A minibinder for a single-strand DNA-binding protein from Micromonosporaceae

The site on this single-strand DNA-binding protein posed a mixed chemical problem. Its strands displayed arginines and lysines among glutamates and exposed aromatic rings, so a partner had to cover nonpolar surface while accommodating charges of both signs. All structures and outcomes here were computed, and none was tested experimentally.

Target sequence: MFDTYVTIVGNVLSAPESRRTVRTGTAVTNFKVASTARRFDRATETWVDGDSLRVKVACWRRLGEHVATSVVQGDPVIVTGRLSTREYETEGGEKRISYELEAVAVGHDLARGTGRFARWRPAVTEMVEDGSEDEFVGGEATEALEEELGELVGV

Starting binder sequence: MVRVPFEFDGPSVLVEADYGDYHLVVIVDKDDEFMLFVFDEDGNRVDKDYYFRADHETGELIVKPAQ

The starting design was the first running best. Changes always refer to binder residues.

Variant 1. P11N+R45Q+P65E altered three loop positions. P11 had rested on target E17, R45 had paired with target E102 close to the like charges of target R82 and R86, and P65 had no steady contact. The combination was judged likely to benefit binding and became the running best. N11 made a backbone hydrogen bond to target E17, Q45 hydrogen-bonded to target E102, and E65 stayed free. Replacing proline supplies a backbone NH, which may have helped, but no change was tested alone.

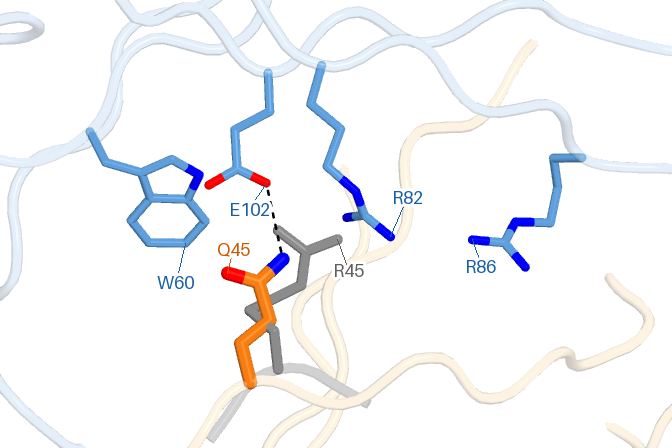
R45Q near target W60, R82, R86 and E102, with the old side chain gray, the new one orange and target residues blue. Throughout, dashed lines are the polar contacts of just the one model drawn; some don't hold up in repeat predictions, and the text doesn't count them.

Variant 2. H23E+E33D changed strands 3 and 4. H23 had packed against and hydrogen-bonded to target R23, while E33 had formed salt bridges with target K32 and K56. The pair was expected to lower affinity and was dropped. E23 formed a salt bridge with target R23. D33 kept the bridge to target K32 and hydrogen-bonded to target Y88, but lost the bridge to K56. The shorter acid's reach may have been the problem, though either change could have contributed.

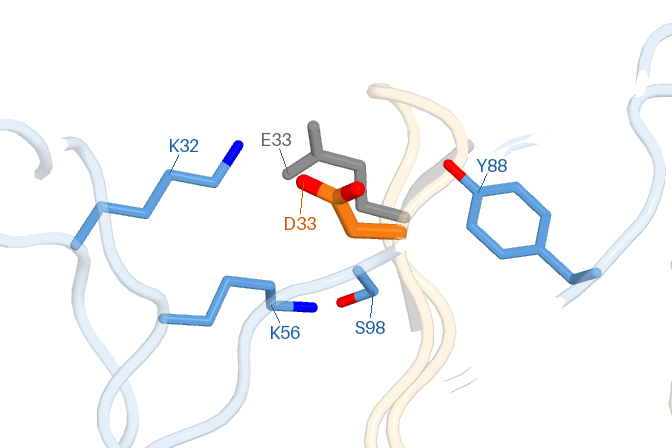
E33D with target K32, K56, Y88 and S98.

Variant 3. K30R+F52V replaced a loop lysine with no steady contact and a strand 5 phenylalanine that grazed target Y88 and E89. The modelled interaction was greatly strengthened, and both changes were carried forward. Neither new residue contacted the target steadily. Elsewhere, binder E33 settled against target Y88 and S98 and binder F34 against target R86, while a salt bridge and some backbone hydrogen bonds disappeared. Strand 4 may have seated better, but the contacts did not explain so large a gain.

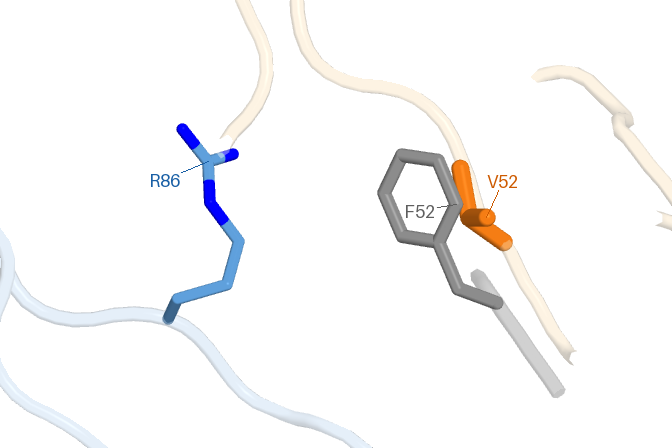
F52V with target R86.

Variant 4. D29E+F34M+F37Y changed strands 3 and 4. D29 had paired with target K32. F34 had packed on target R86 and Y88 with a backbone hydrogen bond to K56, and F37 had lain against target A58, W60 and E102. Against the running best, this variant lost heavily on predicted affinity. E29 kept its salt bridge, but M34 retained only target Y88, and Y37 only target A58 and W60. Binder S12 also lost hydrogen bonds to target R19 and N30. Losing the flat ring at position 34 was one plausible cause.

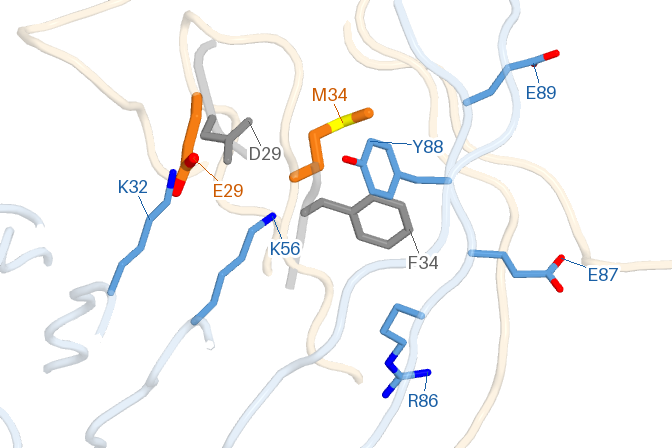
F34M and D29E with target K32, K56, R86, E87, Y88 and E89.

Variant 5. G10M added a side chain to a loop position that had only brushed target E17. It was predicted to be neutral for binding and was not kept. M10 packed on target E17 and R19, but nonpolar contact with these flexible, charged side chains apparently offered little net benefit.

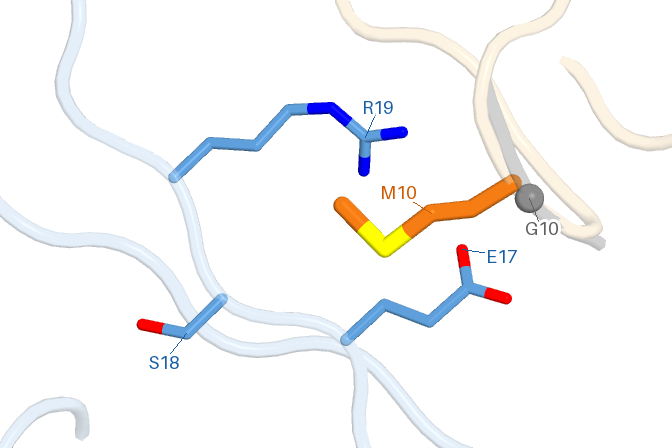
G10M with target E17, S18 and R19.

Variant 6. D18N+F37P+N44K replaced the strand 2 partner of target R23, the ring on target A58, W60 and E102, and a loop residue with no steady contact. The set was expected to lower affinity sharply and was discarded. The pose shifted: N18 and K44 barely reached target R23 and E102, respectively, and P37 packed on target E100. A salt bridge and an aromatic contact had gone together, and proline may also have distorted strand 4.

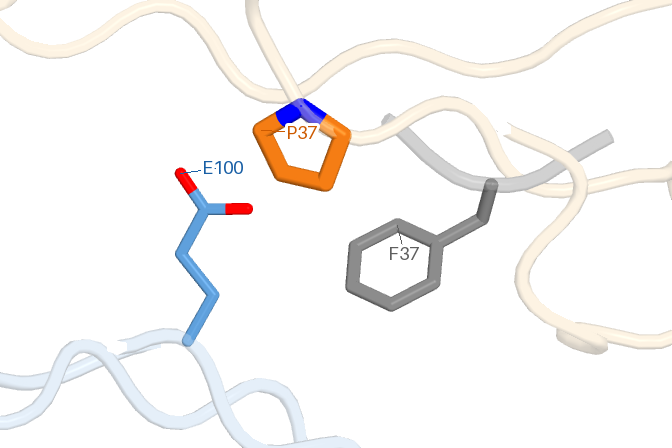
F37P with target E100, the old binder laid onto the new pose.

Variant 7. N11Y changed the loop residue whose backbone hydrogen-bonded to target E17. With this change alone, the predicted interaction was severely undermined, and N11 stayed. No reliable pose emerged, so new contacts could not be read. A bulky ring may have been hard to accommodate next to the backbone pairing that began here.

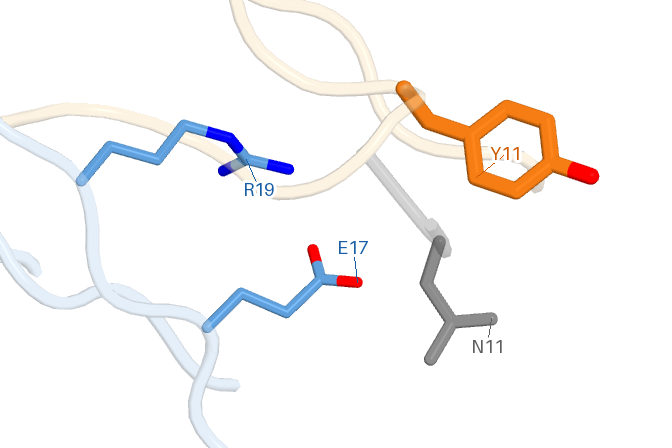
N11Y with target E17 and R19, the variant laid onto the earlier design's pose.

Variant 8. E16M+F37Y+Y51Q altered three strands. E16 had packed on target T21 and V22 and hydrogen-bonded to the backbone of V22 and R23. F37 had touched target A58, W60 and E102, and Y51 had hydrogen-bonded to target E89. The variant fell far behind the running best on computed affinity, and could not be placed confidently. Methionine could not reproduce the glutamate's hydrogen bonds, a possible cause, although F37Y had also appeared in variant 4.

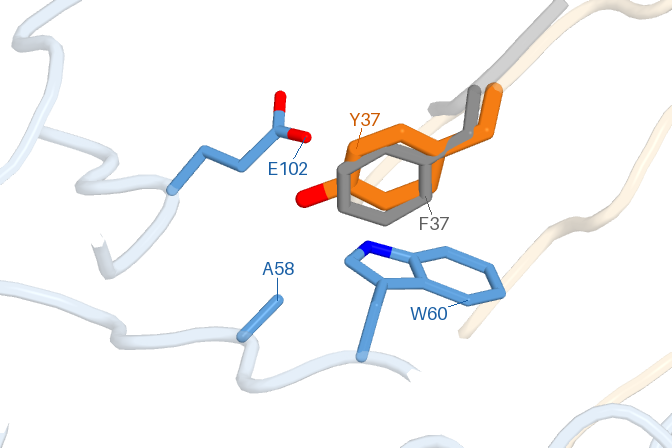
F37Y with target A58, W60 and E102.

Variant 9. N11Q+S12T+H23Q exchanged polar residues. N11 had bonded to target E17 through the backbone. S12, on strand 2, had made backbone hydrogen bonds to target E17 and R19 and further hydrogen bonds to those residues and N30. H23 had engaged target R23. The set was likely neutral for binding and was not adopted. All these contacts persisted, probably because threonine retained a hydroxyl and glutamine could hydrogen-bond as histidine had.

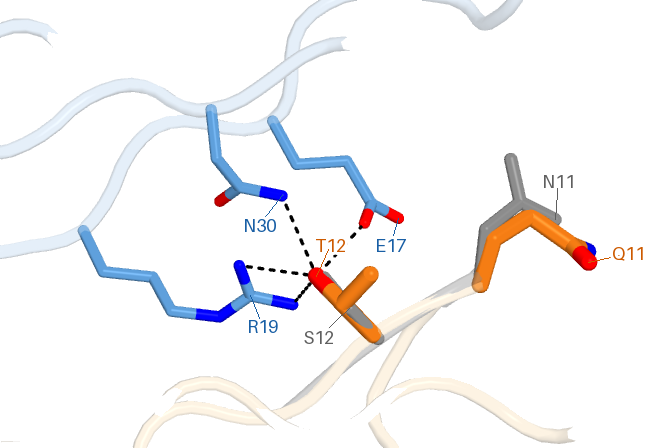
S12T and N11Q with target E17, R19 and N30.

Variant 10. D29Y+F37L+G43D replaced the acid paired with target K32, the ring on target A58, W60 and E102, and a loop glycine without steady contact. Affinity was expected to drop steeply, and the changes were set aside. The complex had no dependable pose. Tyrosine could not form the salt bridge and leucine offered no aromatic face, so either loss might have mattered, as might the loss of glycine's flexibility.

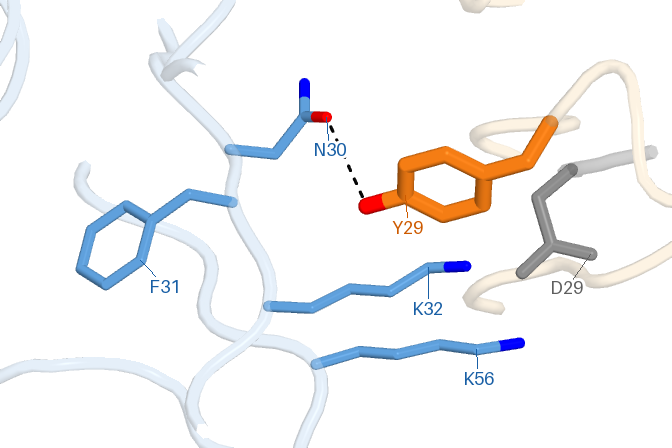
D29Y with target N30, F31, K32 and K56.

Variant 11. E16R+D29E changed the glutamate that held the target V22–R23 backbone and the aspartate paired with target K32. The modelled interaction was badly weakened, and neither change was kept. No pose could be trusted. Arginine could not accept hydrogen bonds from backbone NH groups and would have brought positive charge near target R23, making it the likelier cause.

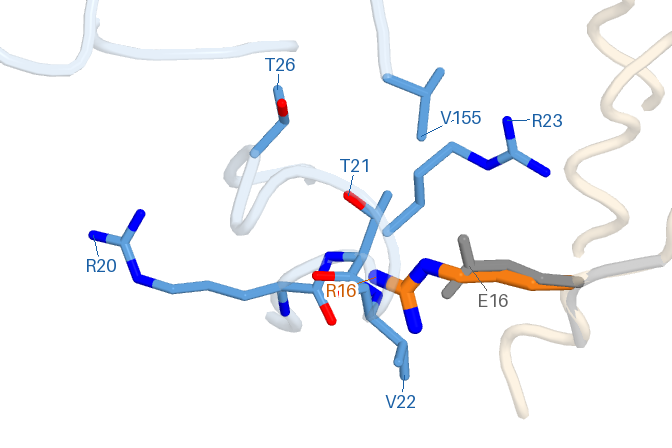
E16R with target R20, T21, V22, R23, T26 and V155, the variant laid onto the earlier design's pose.

Variant 12. N11Q+Q45R revisited the loop residues hydrogen-bonded to target E17 and E102. The variant roughly tied on predicted affinity, leaving the running best unchanged. Q11 kept the backbone bond, and R45 regained its salt bridge with target E102 while approaching target R82. Attraction and repulsion may have cancelled, suggesting that R45Q had not been the main source of the gain in variant 1.

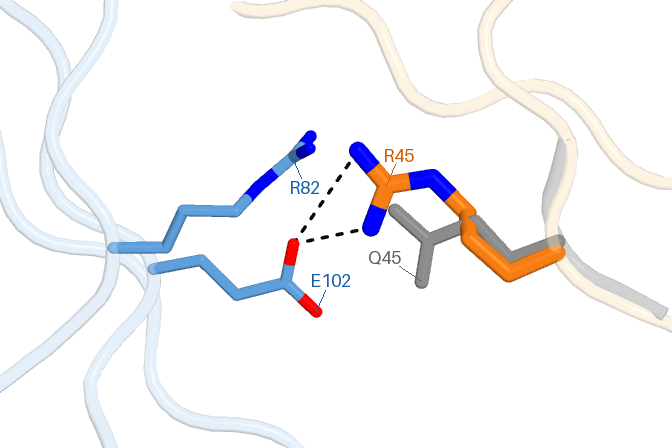
Q45R with target R82 and E102.

Variant 13. E16Q+D29E again changed the residues facing the target T21–R23 segment and target K32. The pair was predicted to be detrimental to binding and was rejected. Q16 kept the packing and the hydrogen bond to target V22 but lost the one to R23, while E29 retained its salt bridge. Since D29E was shared with variant 11, the milder loss showed that glutamine was better tolerated than arginine at position 16, presumably because it could still accept a hydrogen bond. The cost of D29E itself remained unresolved.

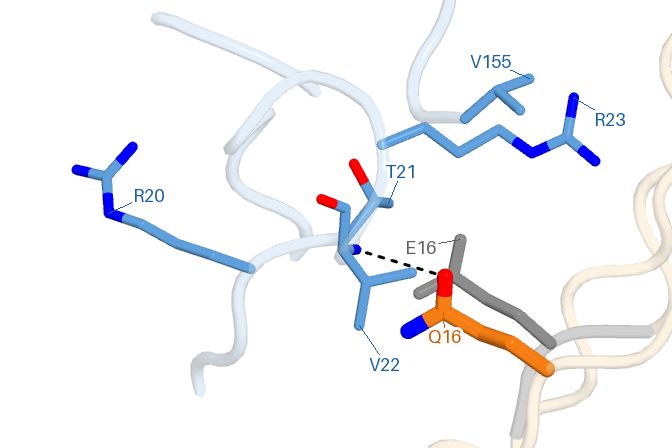
E16Q with target R20, T21, V22, R23 and V155.

Variant 14. V13W+D47M replaced a strand 2 valine that skimmed target R19 and a loop aspartate resting on target M1. The changes were expected to reduce affinity greatly and were dropped. W13 still hardly touched target R19, and M47 had no steady contact. These small differences did not account for the loss, and the larger side chains may instead have disturbed the binder's fold.

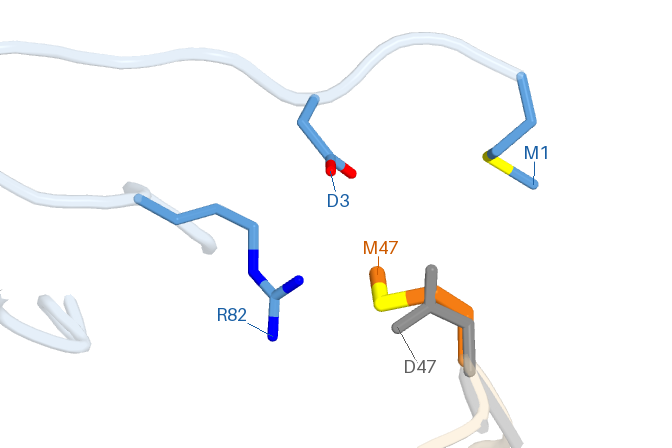
D47M with target M1, D3 and R82.

Variant 15. V28L enlarged a strand 3 residue that had no steady target contact. The predicted interaction was strengthened, and this became the running best. L28 did not engage the target either. However, binder D29 gained a salt bridge with target K56 and binder D32 packed on target T90, while binder F34 lost its backbone bond to target K56. Leucine probably acted indirectly, by adjusting packing within the binder.

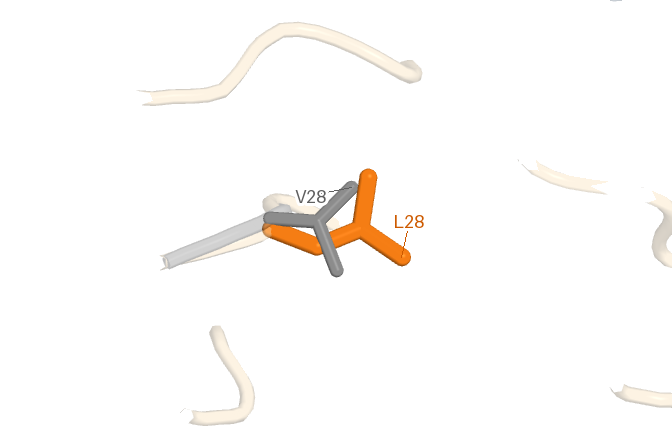
V28L, with no target residue close enough to be drawn.

Variant 16. S12N+V25S+F37I changed the serine bonded to target E17, R19 and N30, the strand 3 valine on target W60, and the ring on target A58 and W60. The variant lost by a wide margin on predicted affinity and gave no credible pose. It had removed the hydroxyl at position 12 and reduced the nonpolar cover of target W60, and either could have been responsible.

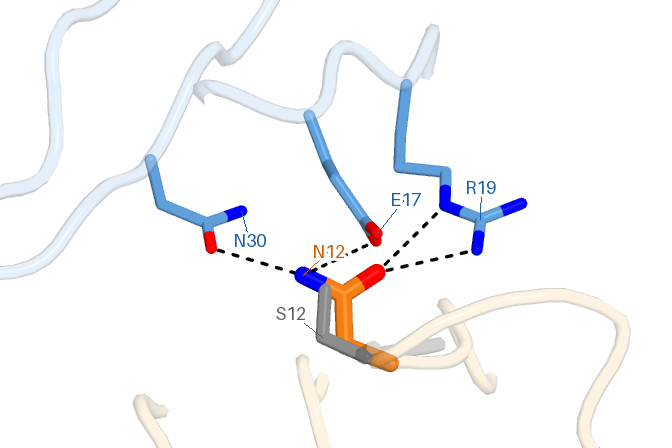
S12N with target E17, R19 and N30.

Variant 15 was the overall best, carrying P11N+V28L+K30R+R45Q+F52V+P65E. It had a confidently modelled interface and was predicted to bind far better than the start.

Final binder sequence: MVRVPFEFDGNSVLVEADYGDYHLVVILDRDDEFMLFVFDEDGNQVDKDYYVRADHETGELIVKEAQ

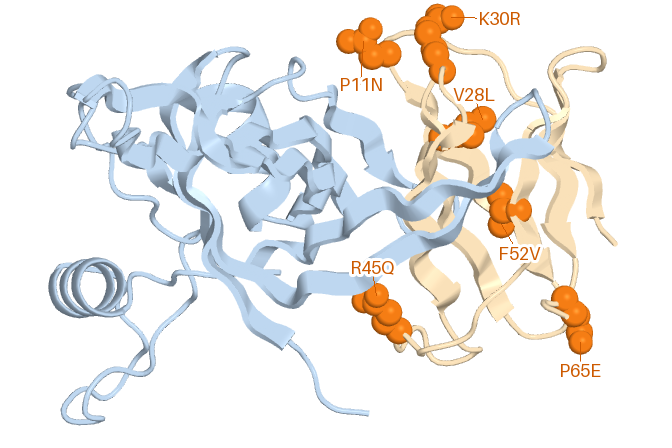
The final complex, with the target pale blue, the binder pale orange and side chains that differ from the start as orange spheres.

Along the target's E17–R23 stretch, the predictions favored asparagine or glutamine at binder position 11, serine or threonine at 12, and acids at 16 and 18. They favored nonpolar cover of target W60 by binder V25, F37 and F39, with binder F34 on target R86 and Y88 and binder M35 on target K56–A58. Binder D29, D31, E33 and D49 supplied negative charge to target K32, R54, K56 and R86. Binder L28, and R30 with V52, helped without steady target contact, while position 45 accepted glutamine or arginine.

The predictions argued against tyrosine at binder position 11 and arginine at 16. Every variant that replaced E16, D29 or F37 also fared worse, although always with other changes present, so retaining those residues was the cautious choice.